The target is immunity protein 51 of a polymorphic toxin system from Frigoribacterium.

Target sequence: MTTVEATVATIEAEGLDRFRYVIGDGHANEMDALVLTERDGVWTSFFTSERAAVMTTSIRTYENLSDALDDFLHLMRQRAELEVLMTRVRGSNSIAHEE

Starting nanobody, numbered sequentially along the chain: EVQLVESGGRLVRTGGSLRLSCAASGFTVSTARMGWFRQAPGKEREVVAAITRASGTTWHADSVKGRFTISRDNAKNTVYLQMNSLKPEDTAVYYCAAKTRLGSSINSADYWGQGTQVTVSS

Folding the sequences together gives this model.
């Protein structure tokens, strides 16, 4: 069973907390963040925009915390994969490598 | 009262080495997510290395991987950044930061040091 503590430990060990995220209800004014919150037993995740607005197309709901946390970690890892891809695009423009 | 005090920043030549220290008081470093950040003139502050609570698993940004090493001495309540093979682009003010809360970004750290200047000359 996945717990918040175990998920955070993994996020930190992988350095994924360099990306903005919030688990819990402290998401006010967080821009470009992945948020996981709970209300009335329903867990909800979403991304916020650069203006800290909820990106409604990103909303996911979960019946239990463990499934929410597993998906949360997956999404955080996808952000790291995107960062690597974006770095390769910028690197090709700089000619800092062998080209 | 929580305090983080960085020390060790100075002028060094390209290729040189330097060790930064972050002495913490008011909390136990092994209970916090600790990190080193740097900010160069005209640039945003960026995390360069971090160490996990208790287990001490380390992470380093790609730009410094293989050259910088974060470490922790729990007996001295101190975190270090060993910087080897220094380059002019490593010139920045280096900050120690501590996040005691769970469930948020290291960029939202609760406590920050005053910073220590590292200058790498060609």
């Amino acid at each position: 069973m996945t717990t918040v503590e175990a998920t955070v430990a993994t996020i930190e060990a992988e350095g994924l907390d360099r990306f903005r995220y919030v688990i819990g209800d402290g998401h006010a004014n967080e821009m470009d963040a992945l948020v996981l919150t709970e209300r009335d037993g329903v867990w909800t995740s979403f991304f916020t925009s650069e203006r800290a607005a909820v990106m409604t197309t990103s909303i996911r709901t979960y019946e239990n915390l463990s499934d929410a946390l597993d998906d949360f970690l997956h999404l955080m890892r996808q952000r790291a994969e995107l960062e690597v891809l974006m770095t390769r695009v910028r690197g090709s423009n700089s000619i800092a490598h062998e080209e | 009262e929580v305090q983080l005090v960085e020390s060790g920043g100075r002028l060094v030549r390209t290729g040189g080495s330097l060790r930064l220290s972050c002495a913490a008081s008011g909390f136990t470093v092994s209970t916090a997510r600790m990190g080193w950040f740097r900010q160069a003139p005209g640039k945003e502050r960026e995390v360069v290395a971090a160490i996990t609570r208790a287990s001490g698993t380390t992470w380093h940004a790609d730009s410094v991987k293989g050259r910088f090493t974060i470490s922790r001495d729990n007996a001295k309540n101190t975190v270090y950044l060993q910087m080897n093979s220094l380059k002019p682009e490593d010139t920045a003010v280096y900050y120690c930061a501590a996040k005691t809360r769970l469930g948020s970004s290291i960029n939202s750290a609760d406590y920050w040091g005053q910073g220590t200047q590292v200058t790498v000359s060609s």

All structures and changes in binding described here are computed predictions, and none has been measured.

What happens if the binder takes A54G, L102M and N107R together? Ala54 in CDR2 has no lasting contact, while in CDR3 Leu102 grazes the target's Glu5 and Val8, and Asn107 hydrogen-bonds to the backbone of target Arg18.

The variant comes out ahead in the prediction and becomes the parent sequence, on which further replacements are made. Gly54 still makes no contact, Met102 settles against target Glu5 and Val8, and Arg107 lies along target Arg18 and Arg20, despite the like charge of Arg20 nearby. Fuller packing may explain the gain, though no single replacement can be credited.

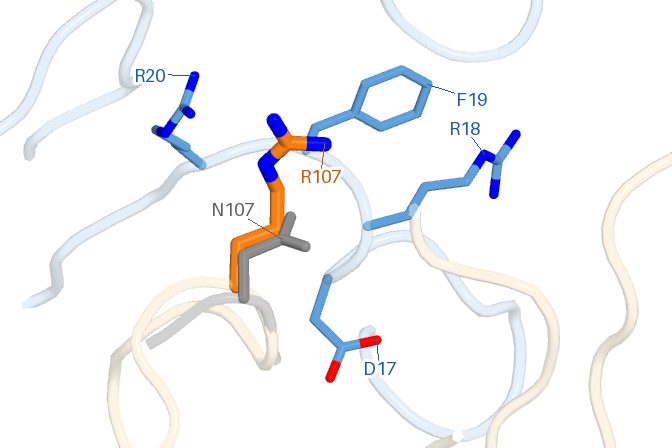
N107R is shown near target Asp17, Arg18, Phe19 and Arg20, with the old side chain gray, the new one orange and the target's residues blue. Here and below, any dashes link polar atoms that lie close in one sampled model; the text goes by what most predictions agree on, which may be fewer bonds.

How about T52N, K99L and M102Y? The binder's Thr52 rests on target Glu12 and Ala13, and Met102 on Glu5 and Val8. Lys99, which pairs with target Glu12 in the starting design, has no stable partner in the parent sequence.

This combination ranks far lower and is dropped. The variant cannot be placed reliably on the target, so there are no contacts to show which replacement is responsible.

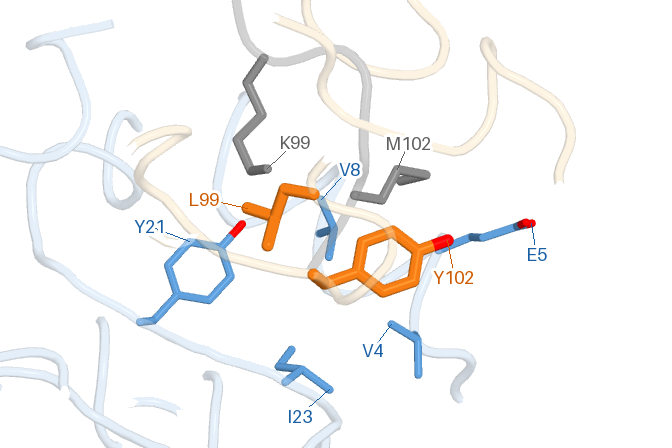
M102Y and K99L are shown with target Val4, Glu5, Val8, Tyr21 and Ile23.

Suppose only that unpartnered CDR3 lysine changes, as K99V?

The result is predicted to bind more tightly and becomes the parent sequence. Val99 has no target contact either, but elsewhere in the loop Ser105 now packs against target Asp17, the Ile106 backbone hydrogen-bonds to Asp17, and Arg107 bonds to the backbone of target Arg18. The effect is probably indirect, with the branched valine helping to set the shape of CDR3.

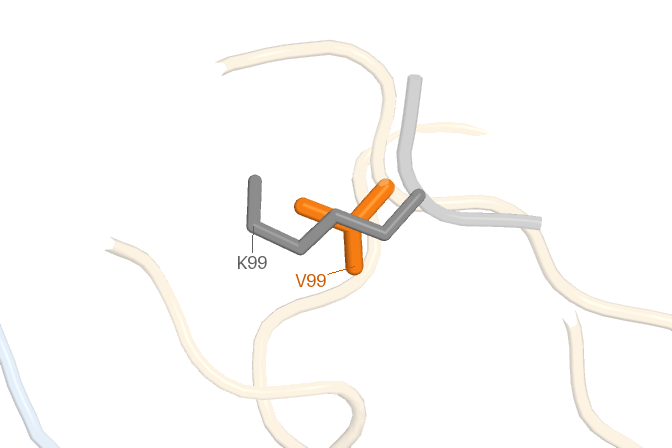
K99V is shown, with no target residue near enough to be drawn.

What do R101L, G103I and S104D do to the middle of CDR3? Arg101 has no lasting contact, Gly103 forms a backbone-to-backbone hydrogen bond with target Ile23, and the Ser104 backbone bonds to target Tyr21.

The step is predicted to be very damaging, and the parent sequence stays. No dependable bound structure emerges. Bulk at the glycine or extra negative charge facing an acidic target could each contribute, but their effects cannot be separated.

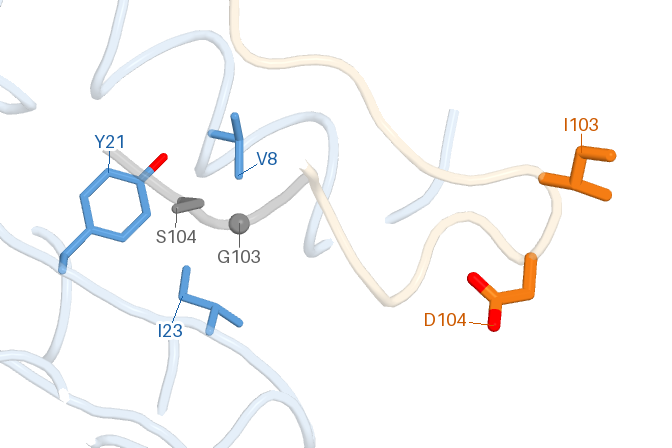
G103I and S104D are shown with target Val8, Tyr21 and Ile23, the variant being laid onto the parent's pose.

What follows from exchanging one positive residue for another, with R33K in CDR1? Arg33 packs against target Glu12, hydrogen-bonds to its backbone and forms a salt bridge with target Asp17.

The two designs rank about level, and Arg33 is kept. Lys33 packs and forms salt bridges with both acids and hydrogen-bonds to target Tyr21, while Met102 regains contact with target Glu5. In exchange, the binder loses the contacts of Thr52 with Ala13, Arg53 with Glu12 and Ser104 with Tyr21 on the target. With the charge preserved, gains and losses seem to cancel.

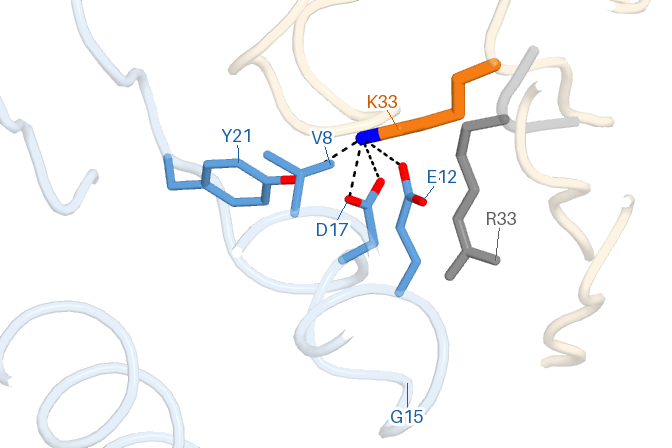
R33K is shown among target Val8, Glu12, Gly15, Asp17 and Tyr21.

How does an aromatic ring fare in R107F? The binder's Arg107 lies against target Arg18 and Arg20 and bonds to the Arg18 backbone, with its charge close to that of Arg20.

Phenylalanine comes out behind in the prediction and is not kept. It still packs against both arginines, but the bond to Arg18 disappears, as does the one from binder Ile106 to target Asp17. Removing a like charge is evidently no guarantee of a gain, although the lost bonds need not be the whole explanation.

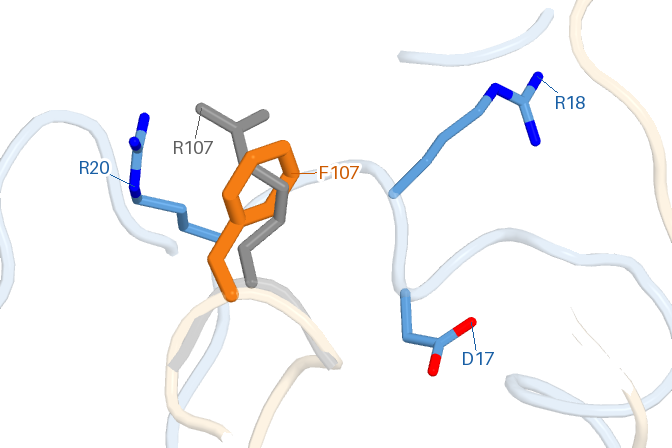
R107F is shown beside target Asp17, Arg18 and Arg20.

And what of the same ring in G103F, where the binder's glycine pairs its backbone with that of target Ile23?

This variant is predicted to bind far more weakly and is discarded. Phe103 keeps the backbone bond and packs against target Val4, Glu5, Val8 and Ile23, while binder Met102 loses its hold on Val8. The contacts alone hardly explain so large a fall. Perhaps the loop needs the close approach or backbone freedom that glycine allows.

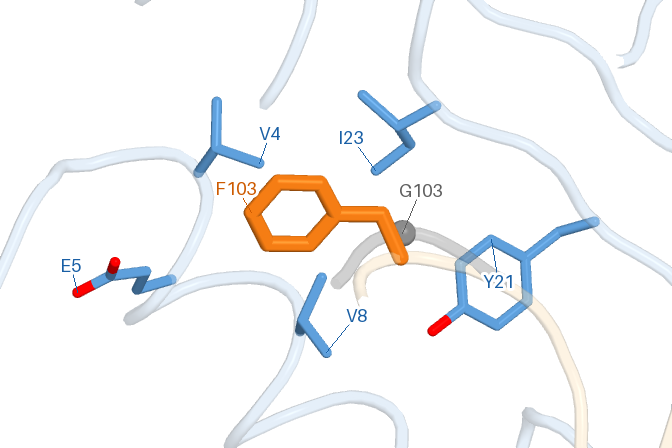
G103F is shown with target Val4, Glu5, Val8, Tyr21 and Ile23.

What would you expect of R53Y in CDR2, where Arg53 forms a salt bridge with target Glu12?

It ranks far lower, so the arginine stays. The prediction settles on no trustworthy complex. Tyrosine can hydrogen-bond but has no positive charge, and losing the attraction to this acidic helix is a likely cause.

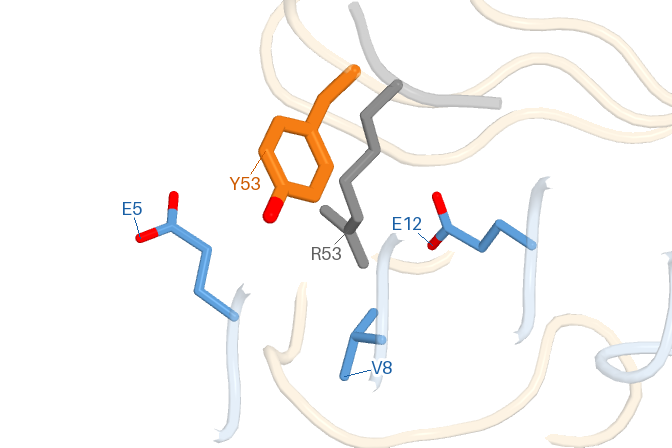
R53Y is shown with target Glu5, Val8 and Glu12.

Where does R33T land, putting a short polar side chain in place of the binder arginine that spans target Glu12 and Asp17?

It lands far behind in the prediction and is set aside. Thr33 touches and hydrogen-bonds to Glu12, but the salt bridge to Asp17 is gone. Binder Thr52 also leaves target Ala13, and Ile106 loses its backbone bond to Asp17. Since lysine is tolerated, the position appears to need length and positive charge.

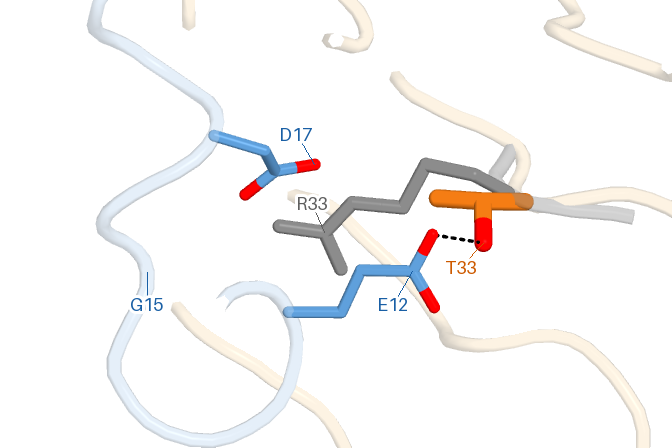
R33T is shown with target Glu12, Gly15 and Asp17.

What if the binder glycine paired with target Ile23 gains only a small side chain, through G103S?

Even this is predicted to be severely damaging, and Gly103 remains. Ser103 touches Ile23 but lacks the backbone bond. The binder also loses the Ser104 bond to Tyr21, the Ser105 packing against Asp17 and the Arg107 bond to Arg18 on the target. That small and large side chains both fare so poorly suggests a need for glycine itself.

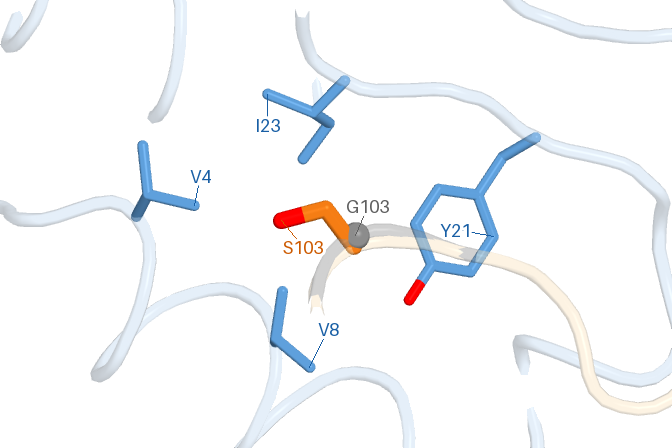
G103S is shown with target Val4, Val8, Tyr21 and Ile23.

How does R53G compare, removing the binder side chain that pairs with target Glu12?

The variant ranks far below the parent sequence, has no reliable placement and is dropped. Glycine and tyrosine differ greatly in size yet share this outcome, which points to the missing arginine and its salt bridge as the probable cause.

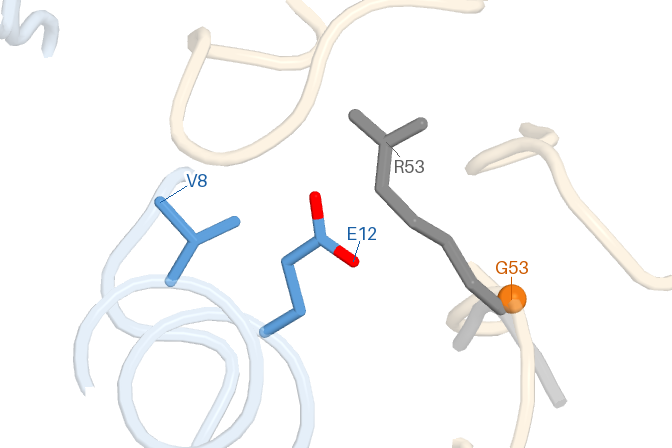
R53G is shown with target Val8 and Glu12, the variant being laid onto the parent's pose.

What does R107Y bring, in place of the binder arginine that rests on target Arg18 and Arg20 and bonds to the Arg18 backbone?

Tyrosine is predicted to be tolerated, ranking about the same, and the parent sequence is unchanged. Tyr107 packs only against Arg18, and the same hydrogen bonds are lost as with phenylalanine. The contacts therefore do not explain why the rings differ, though tyrosine's hydroxyl may be more comfortable on this polar surface.

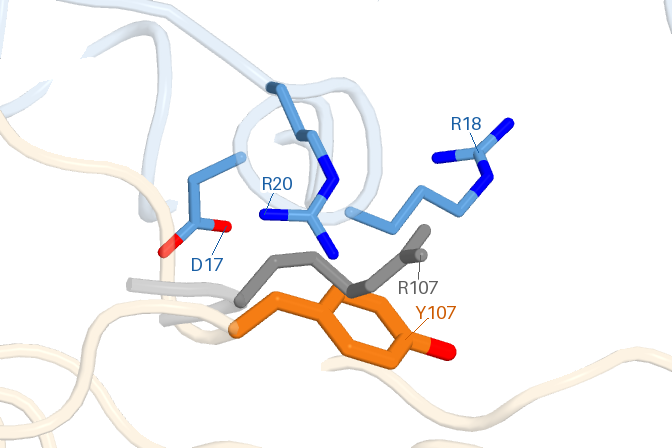
R107Y is shown beside target Asp17, Arg18 and Arg20.

What comes of T57L in CDR2, where Thr57 sits against target Ala13?

Predicted binding hardly moves, and Thr57 is retained. Leu57 only brushes Ala13, so the larger hydrophobic side chain apparently finds nothing more to bury.

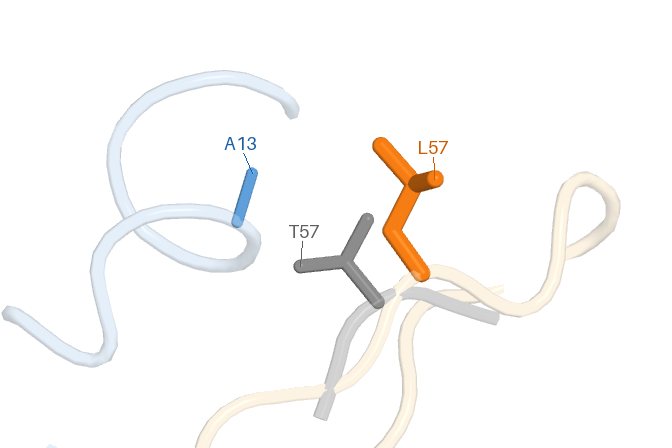
T57L is shown next to target Ala13.

How does CDR3 respond to S105M, R107S and S108K? Ser105 nestles against target Asp17, Arg20 and Tyr21, Arg107 engages target Arg18 and Arg20, and Ser108 hydrogen-bonds to target Glu30.

The trio comes out far behind in the prediction and is not carried forward. No credible binding arrangement is found. Methionine might crowd a snug site and serine might forfeit the arginine's packing, but neither idea is tested alone.

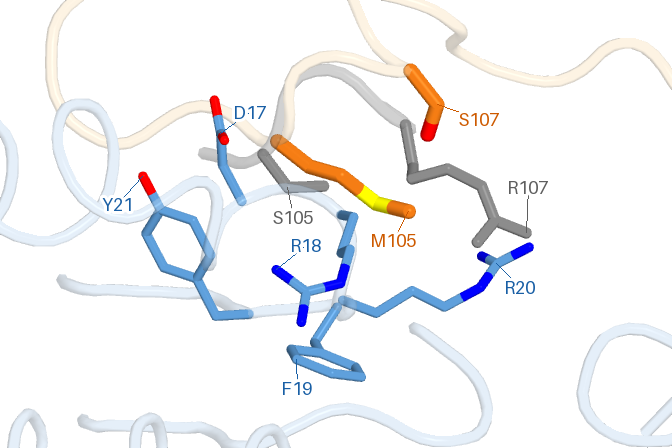
S105M and R107S are shown with target Asp17, Arg18, Phe19, Arg20 and Tyr21.

What about S104K, at the binder serine whose backbone bonds to target Tyr21?

This replacement is predicted to be advantageous and joins the parent sequence. Lys104 only skims target Tyr21 and Glu30, but binder Arg101 now hydrogen-bonds to the backbones of target Ile23 and Asp25. The gain may come from that newly engaged arginine, perhaps helped by added positive charge near an acidic surface.

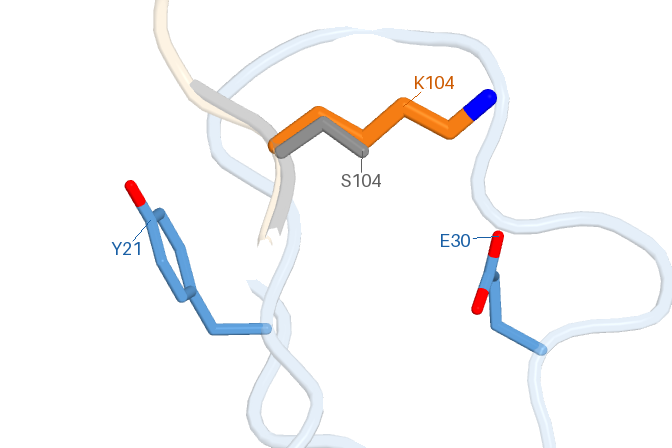
S104K is shown with target Tyr21 and Glu30.

What happens when R33L, T58S and G103K alter all three binder loops? Arg33 holds target Glu12 and Asp17, Thr58 lightly meets target Ala13, and Gly103 pairs with the backbone of target Ile23.

The variant is predicted to bind much more weakly and is rejected. Leu33 touches both acids without a salt bridge, Ser58 has no stable contact, and Lys103 keeps the backbone bond while packing against target Val4 and Ile23. Binder Ile106 gains a backbone pairing with Asp17, but Trp59 loses target Glu14 and Arg101 loses its bonds. The fall fits the earlier steps at positions 33 and 103, although the blame cannot be divided.

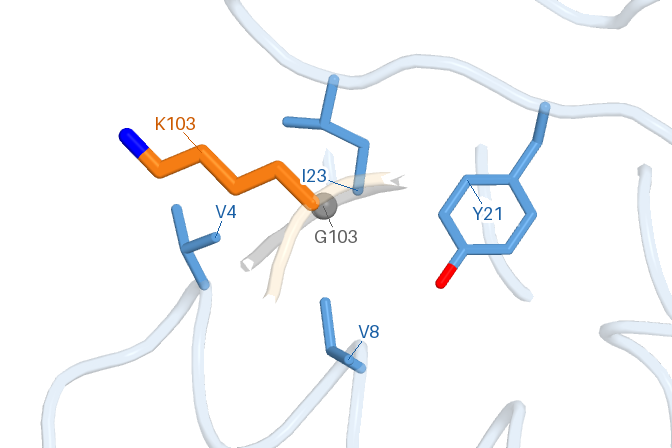
G103K is shown with target Val4, Val8, Tyr21 and Ile23.

The best design carries A54G, K99V, L102M, S104K and N107R. It ranks far higher than the starting nanobody, and its interface is predicted with moderate confidence.

Final sequence: EVQLVESGGRLVRTGGSLRLSCAASGFTVSTARMGWFRQAPGKEREVVAAITRGSGTTWHADSVKGRFTISRDNAKNTVYLQMNSLKPEDTAVYYCAAVTRMGKSIRSADYWGQGTQVTVSS

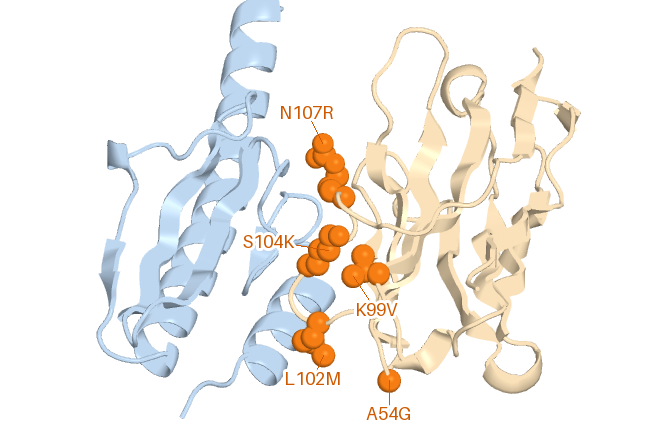
The whole final complex is shown with the target pale blue, the binder pale orange and the side chains that differ from the start as orange spheres.

So what does this target want from a binder? The predictions favor long, positive side chains facing its Glu12 and Asp17: arginine at binder position 53, and arginine or lysine at 33. Around them, the binder's Thr52, Thr57, Trp59 and framework Val47 cover parts of the target stretch from Glu12 to Arg18, with no gain from leucine at 57.

In CDR3 they favor backbone pairing, with Gly103 against target Ile23 and Ser105 against target Tyr21, alongside Ile106 on target Asp17 and Ser108 on target Glu30. Methionine at 102 packs against target Val8, though its benefit is never isolated, and at 107 arginine or tyrosine does better than phenylalanine. Val99 and Lys104 each improve predicted binding with little or no direct contact, probably by helping other loop residues engage.

What the predictions penalize most clearly is a side chain at binder position 103, even one that adds contacts, and the loss of positive charge at 33 or 53.